# Editing a nanobody against an IS66 transposase domain protein

The target is the transposase IS66 C-terminal domain-containing protein from the Bacillus cereus group.

Target sequence: MFSNTPRGARGSAIMYSVVETAKENNLSPYHYLLYLFETLPNIDLNNKEEIDKVLPWSTELPPRCRLPKKVK

Starting nanobody, numbered sequentially like the target: EVQLVESGGGLVQPGRSLTLSCAASGFTSSKYAMGWYRQAPGKQRELVAAIDSGPTVYADSVKGRFTISRDNAKNSIYLQMNSLRPEDTALYYCAAYLLSFGDIYLYWGQGTQVTVSS

Structure prediction before any mutation:
Amino acid sequence: MFSNTPRGARGSAIMYSVVETAKENNLSPYHYLLYLFETLPNIDLNNKEEIDKVLPWSTELPPRCRLPKKVK
Amino acid sequence: EVQLVESGGGLVQPGRSLTLSCAASGFTSSKYAMGWYRQAPGKQRELVAAIDSGPTVYADSVKGRFTISRDNAKNSIYLQMNSLRPEDTALYYCAAYLLSFGDIYLYWGQGTQVTVSS
């Protein structure tokens, strides 16, 4: 059982590059940047559920944002 | 503390060029995604162009005519607008997206007006 998140932790409020975080999550930086910039003006930034859907680790990102899995 | 100040708008004839500037303060702009949006009367705000440490992206309607760029020494981004058309008439906003763990902060400038008219 776990209900706390580090979301509000003041001591860890480090700002990250959108592109570098996308790379860390196996996303295309181009398509994620495009998607994010197209989407954010249209969502409620005070609504955590809407924010969670566009974060780089969300399972709800459009397929075009995802890089193919490594082949070989 | 975070501030974005746009400048460079004006009235121009179709086919001419303008350069918009956005000066950032309160953060190091070169580390974060920034972009330009525009809003024409009676329309929703739409993405024009965005830049981060690697890629640049453009709306289809401006590709080949507009170029976003960054000057780290001035903590600023720019939008070079060539071959302007009347449909480019809008209030142009600078925006910055700062990502924290689990959160996204979006900052807007006040806007600068671009009017393309005969």
């Amino acid at each position: 059982m776990f209900s706390n998140t580090p979301r509000g932790a003041r001591g860890s409020a480090i700002m990250y590059s959108v592109v570098e975080t996308a790379k860390e999550n196996n996303l295309s930086p181009y398509h994620y940047l495009l998607y994010l910039f197209e989407t954010l003006p249209n969502i409620d930034l005070n609504n955590k559920e809407e924010i969670d859907k566009v974060l780089p680790w969300s399972t709800e990102l459009p397929p075009r944002c995802r890089l193919p899995k490594k082949v070989k | 503390e975070v501030q974005l100040v746009e400048s460079g708008g004006g009235l121009v004839q179709p086919g001419r060029s303008l350069t918009l500037s956005c000066a950032a303060s309160g953060f190091t702009s070169s580390k974060y995604a920034m972009g330009w949006y525009r809003q024409a009367p009676g329309k929703q705000r739409e993405l024009v162009a965005a830049i981060d440490s690697g890629p640049t992206v453009y709306a289809d309607s401006v590709k080949g005519r507009f170029t976003i760029s960054r000057d780290n020494a001035k903590n600023s981004i720019y939008l070079q607008m060539n071959s302007l058309r009347p449909e480019d008439t809008a209030l142009y906003y600078c925006a910055a997206y700062l990502l924290s763990f689990g959160d996204i902060y979006l900052y807007w400038g006040q806007g600068t007006q671009v009017t393309v008219s005969s």

Every structure and binding outcome here is computed rather than measured.

## The CDR3 loop

Round 1. The binder's S100 rests against target M15. Would the nanobody bind better or worse after changing S to E at position 100?

Prediction: Neither, it should be similar. The glutamate meets target R10 instead, and binder Y105 also leaves M15. The exchange appears to be an even one, so the starting sequence remains the working design.

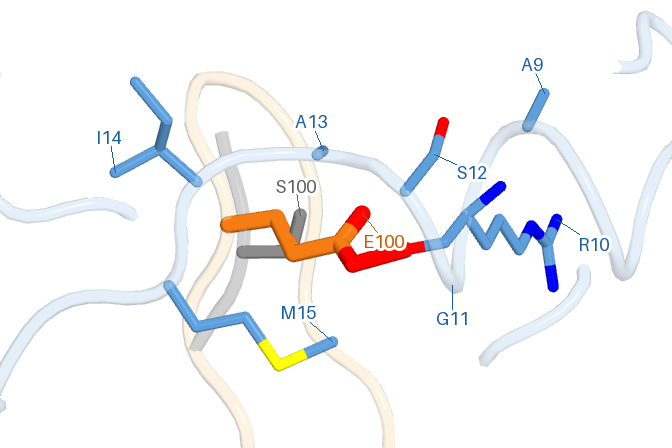
S to E at position 100 near target R10 and M15, with the old side chain gray, the new one orange and target residues blue. Each close-up shows one of several predicted models, with close polar atoms joined by dashes; some don't hold up in repeat predictions, and the text doesn't count them.

Round 2. The binder's L98 also lies against target M15. Does a variant with L to R at position 98 retain, exceed or fall short of the working design's binding?

Prediction: It retains it. Arginine keeps the M15 contact, plausibly through its hydrocarbon stem, while binder Y32 and S100 lose theirs and binder V57 leaves target L33. The edit is set aside.

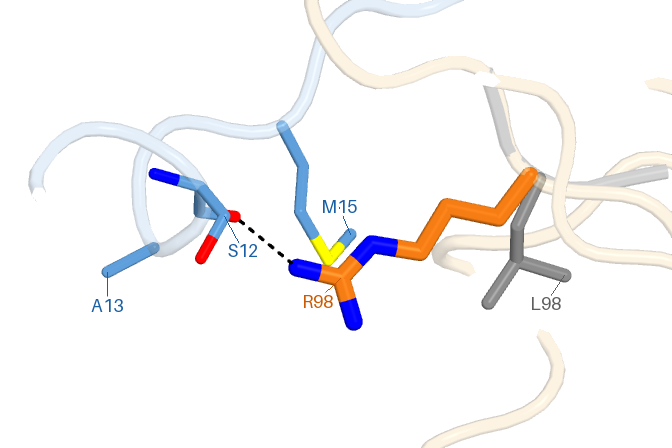
L to R at position 98, beside target S12, A13 and M15.

Round 3. The binder's L99 touches target Y16, T21 and P56 and shares a backbone hydrogen bond with Y16. What does L to M at position 99 do to the strength of the complex?

Prediction: Nothing notable. Methionine stops packing against Y16 but preserves the hydrogen bond and the other contacts. One sizeable hydrophobic side chain seems to stand in for another, and leucine stays.

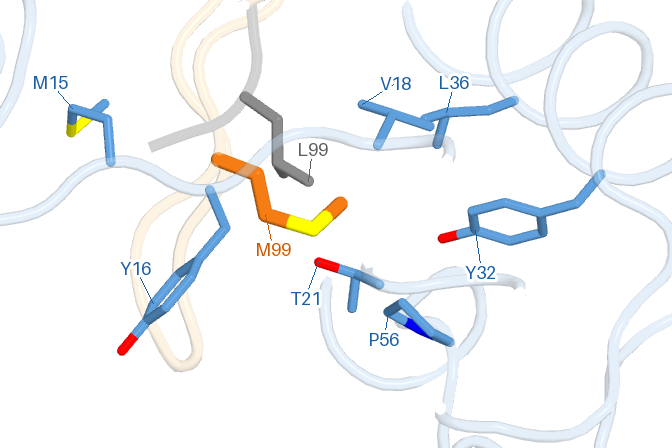
L to M at position 99, among target Y16, T21 and P56.

Round 4. The binder's D103 only grazes target I51 and L55. What would you expect from D to E at position 103?

Prediction: Expect roughly unchanged binding. Glutamate finds no lasting partner, and although a few contacts shift elsewhere, this position probably contributes little with either acid. Aspartate stays.

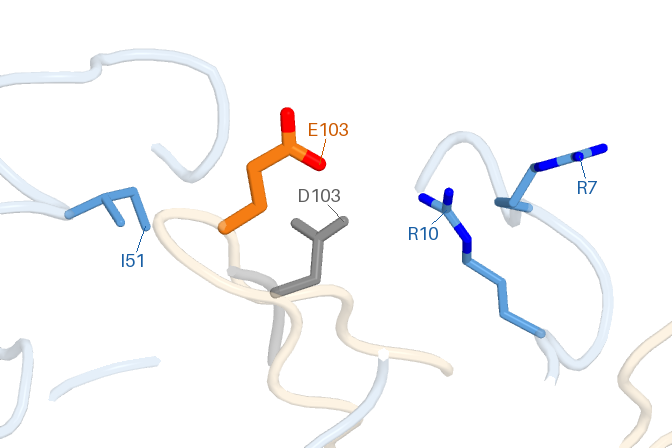
D to E at position 103, with target R7, R10 and I51.

Round 5. The binder's Y97 sits against target L36, F37 and L40. Would binding be better or worse after Y to M at position 97?

Prediction: Far better. Methionine keeps those helical partners and also reaches target V18. Binder I104 and L106 gain contacts with target L45 and L40, respectively, though some contacts with target M15 and P41 disappear. A flexible, nonpolar chain likely fits this hydrophobic patch better than a rigid ring bearing a hydroxyl. M97 enters the working design.

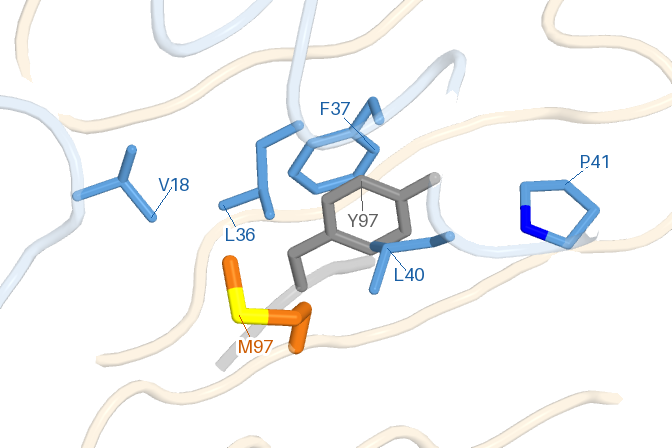
Y to M at position 97, among target V18, L36, F37 and L40.

Round 6. With M97 in place, the binder's L98 still touches target M15. Does L to R at position 98 retain, exceed or fall short of this design's binding?

Prediction: It exceeds it. Arginine again lies against M15, and binder L99 loses target T21, which does not explain the gain. Since the same edit is neutral in round 2, its benefit seems to depend on the neighboring methionine. R98 is carried forward.

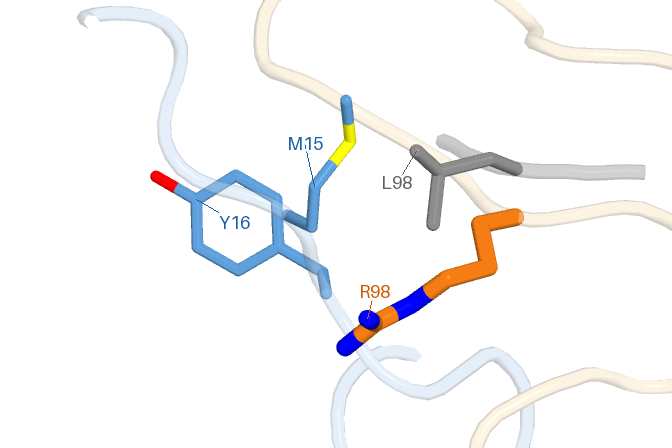
L to R at position 98, beside target M15 and Y16.

Round 7. The binder's Y105 leans on target M15. What does Y to T at position 105 do to the strength of the complex?

Prediction: Nothing notable. The shorter threonine has no consistent contact with the target, suggesting that the ring's packing is dispensable. The working design keeps tyrosine.

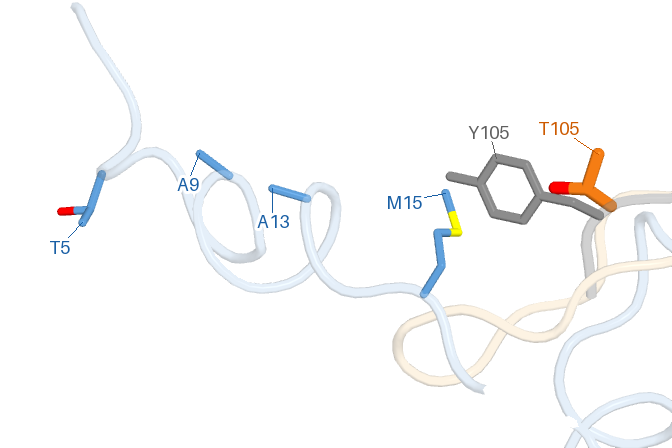
Y to T at position 105, near target A13 and M15.

Round 8. Starting again from binder Y105 against target M15, what would you expect from Y to E at position 105?

Prediction: Expect about the same binding. Glutamate reaches M15, and binder S100 regains its contact there. The site may be exposed enough to accommodate a charge. The edit is not kept.

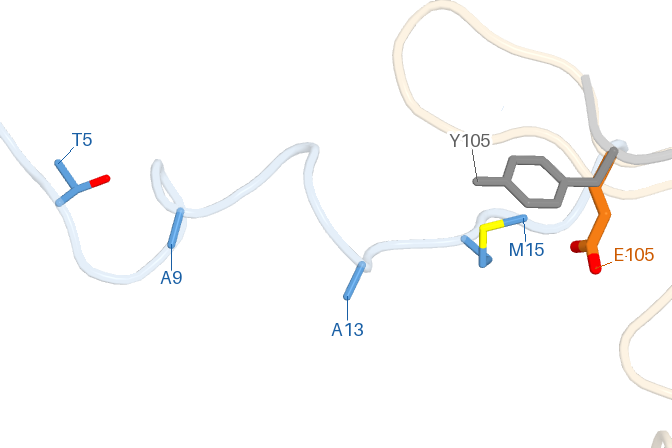
Y to E at position 105, near target T5, A9, A13 and M15.

## Where CDR2 and CDR3 meet the target's helices and loops

Round 9. The binder's V57, in CDR2, nestles against Y30, L33 and L34 on a target helix. Would the nanobody bind better or worse after V to L at position 57?

Prediction: Worse, apparently. Leucine touches the same residues, but binder D52 loses its hydrogen bond to the target V19 backbone and its contact with L33, while binder L47 leaves target E38. The larger side chain may nudge CDR2 out of place, a cost that new contacts around CDR3 do not seem to repay. Valine stays.

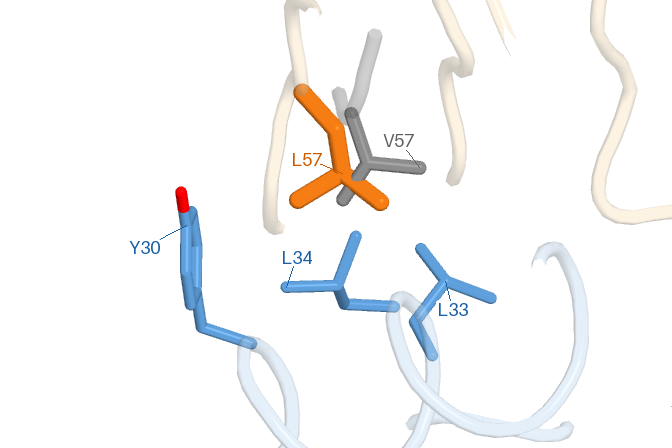
V to L at position 57, against target Y30, L33 and L34.

Round 10. The binder's G102, in CDR3, only brushes target I51, L55 and W57. Does G to D at position 102 retain, exceed or fall short of the working design's binding?

Prediction: It retains it. The backbone at 102 gains a hydrogen bond to target K48, and binder L106 forms hydrogen bonds with target T5. These may simply replace bonds to water, for little net benefit. Glycine stays.

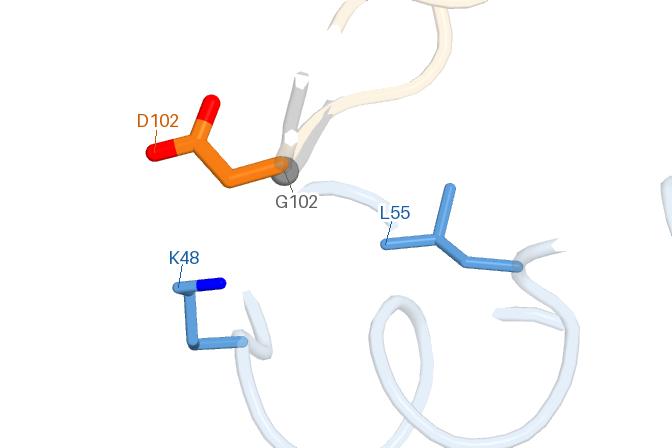
G to D at position 102, with target K48 and L55.

Round 11. The binder's L99 now packs against target V18 and P56, still with its backbone hydrogen bond to target Y16. What does L to A at position 99 do to the strength of the complex?

Prediction: It weakens it greatly. Alanine loses both the packing and the bond, leaving only a glancing contact with Y16. A lone methyl group probably leaves a hydrophobic pocket unfilled. The edit is dropped.

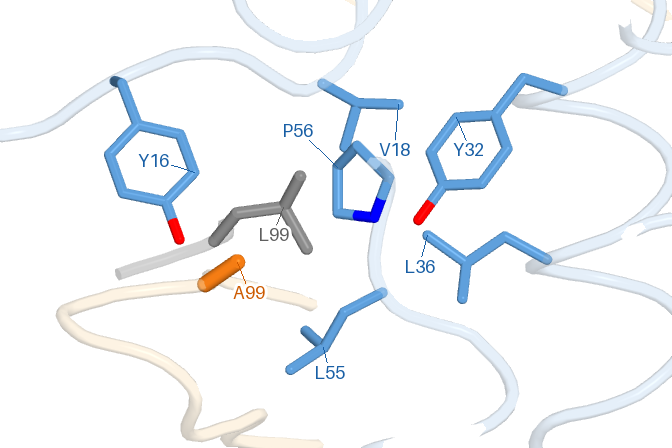
L to A at position 99, among target Y16, V18 and P56.

Round 12. Binder L99 again starts out bonded to target Y16 and touching V18 and P56. What would you expect from L to P at position 99?

Prediction: Expect much weaker binding. Proline holds only V18 and lacks the backbone NH needed to donate a hydrogen bond. Its compact ring likely underfills the pocket and may distort the loop, outweighing new hydrogen bonds from binder D52 and G102. Leucine stays.

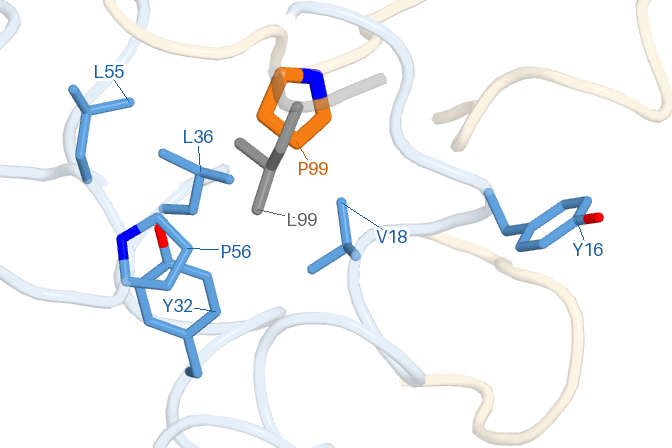
L to P at position 99, among target Y16, V18 and P56.

## The CDR2 loop

Round 13. The binder's Y58 makes only slight contact with target L34. Would binding be better or worse after Y to V at position 58?

Prediction: Neither, it should be similar. Valine makes no stable contact, and binder P55 slips off target L33. Position 58 appears peripheral, and the working design is unchanged.

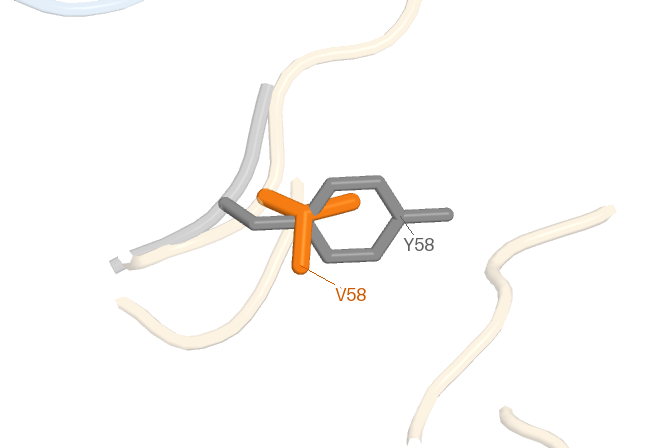
Y to V at position 58, with no target residue near enough to be drawn.

Round 14. The binder's P55 touches target V19, P29 and L33. Does P to V at position 55 retain, exceed or fall short of the working design's binding?

Prediction: It exceeds it. Valine keeps the same partners, while binder D52 gains hydrogen bonds to target S17 and the V18 backbone, and binder S53 meets target V19. Releasing proline's backbone constraint may let CDR2 settle more closely without sacrificing hydrophobic contact. V55 joins the working design.

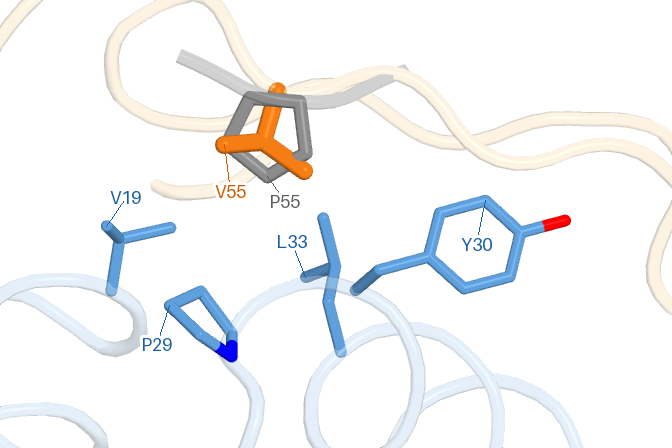
P to V at position 55, against target V19, P29 and L33.

Round 15. The binder's V55 now covers target V19, P29 and L33. What does V to L at position 55 do to the strength of the complex?

Prediction: Nothing notable. Leucine adds target Y30, and other contacts appear farther away, but binder A33 loses target V18. There seems to be room for the extra carbon but little reward for it. Valine stays.

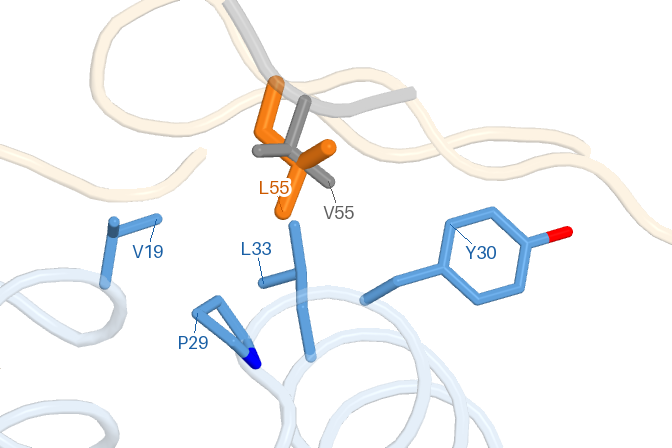
V to L at position 55, against target V19, P29, Y30 and L33.

Round 16. The binder's D52 hydrogen-bonds to target S17 and the backbone of V18 and V19, and touches V19 and L33. What would you expect from D to F at position 52?

Prediction: Expect far weaker binding. Phenylalanine presses against these residues but makes none of the hydrogen bonds, and binder A33 and V55 lose target V18 and V19, respectively. The ring probably covers polar groups while leaving them without partners. Aspartate stays.

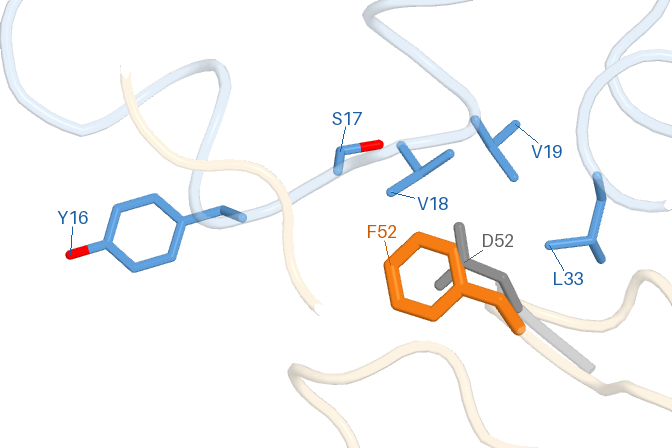
D to F at position 52, beside target S17, V18, V19 and L33.

## CDR3 beside target Y16

Round 17. The binder's L99 still contacts target V18 and P56 and bonds to the Y16 backbone. Would the nanobody bind better or worse after L to F at position 99?

Prediction: Neither, it should be similar. The backbone bond disappears and binder F101 leaves target W57, but the new ring reaches target V18, T21, Y32, L36, L55 and P56. Broader hydrophobic packing plausibly offsets the losses. Leucine is retained.

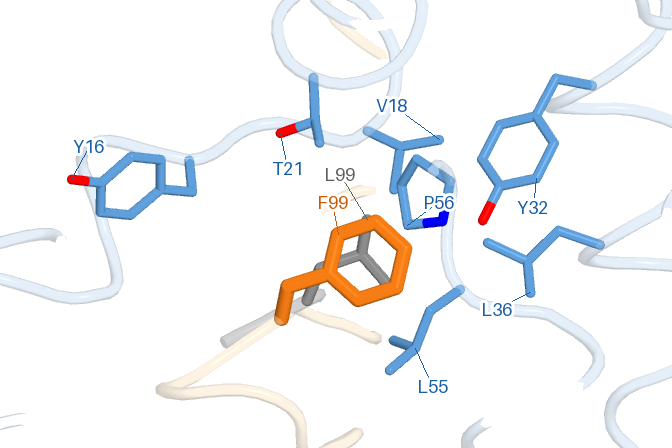
L to F at position 99, among target V18, T21, Y32, L36, L55 and P56.

Round 18. The binder's S100 skims target I14, M15, Y16 and W57. Does S to I at position 100 retain, exceed or fall short of the working design's binding?

Prediction: It retains it. Isoleucine finds no firm contact, and binder L99 loses its hydrogen bond with Y16, another hint that this bond is not essential. Serine stays.

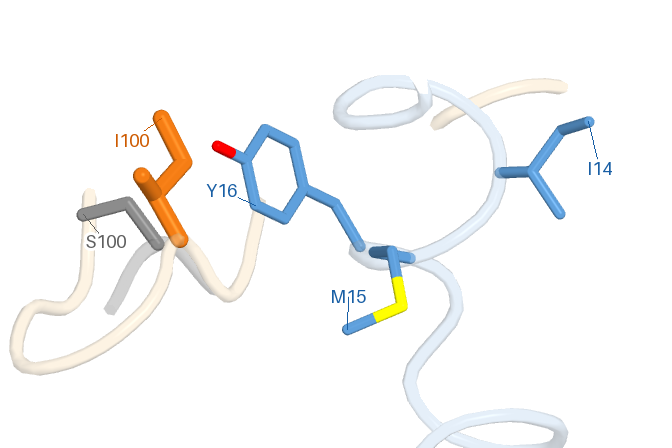
S to I at position 100, near target I14, M15 and Y16.

## The whole interface

The best design combines P to V at position 55, Y to M at position 97 and L to R at position 98. It is predicted to bind far better than the start, and its interface is modelled with confidence.

Final sequence: EVQLVESGGGLVQPGRSLTLSCAASGFTSSKYAMGWYRQAPGKQRELVAAIDSGVTVYADSVKGRFTISRDNAKNSIYLQMNSLRPEDTALYYCAAMRLSFGDIYLYWGQGTQVTVSS

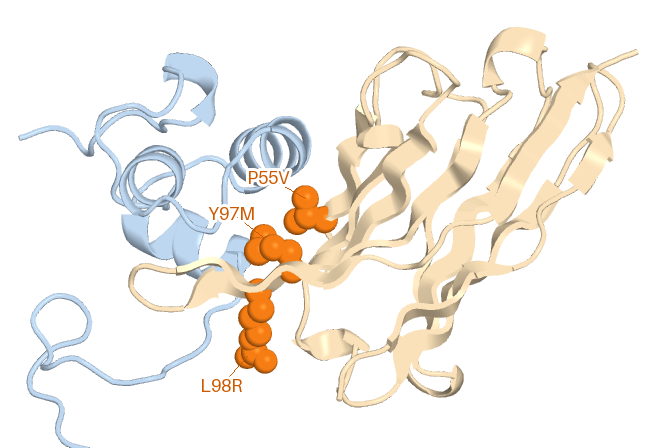
The whole final complex, with the target pale blue, the binder pale orange and side chains that differ from the start as orange spheres.

What does this target want from a binder?

In CDR3, the predictions favor well-fitted hydrophobic side chains. Methionine is preferred to tyrosine at 97, facing target V18, L36, F37 and L40, and with it in place arginine is preferred to leucine at 98. Position 99 appears to need nonpolar bulk, which leucine, methionine and phenylalanine all supply.

In CDR2, they favor aspartate at 52 for hydrogen bonds to target S17 and the adjoining backbone, valine or leucine at 55, and the compact valine at 57. Binder A33, Y37, L47 and A50 surround target F37 in the model, though no round tests them.

The predictions argue against alanine or proline at 99, phenylalanine at 52, proline at 55 and leucine at 57. The edits tried at 58, 100, 102, 103 and 105 make little computed difference, even when they add hydrogen bonds.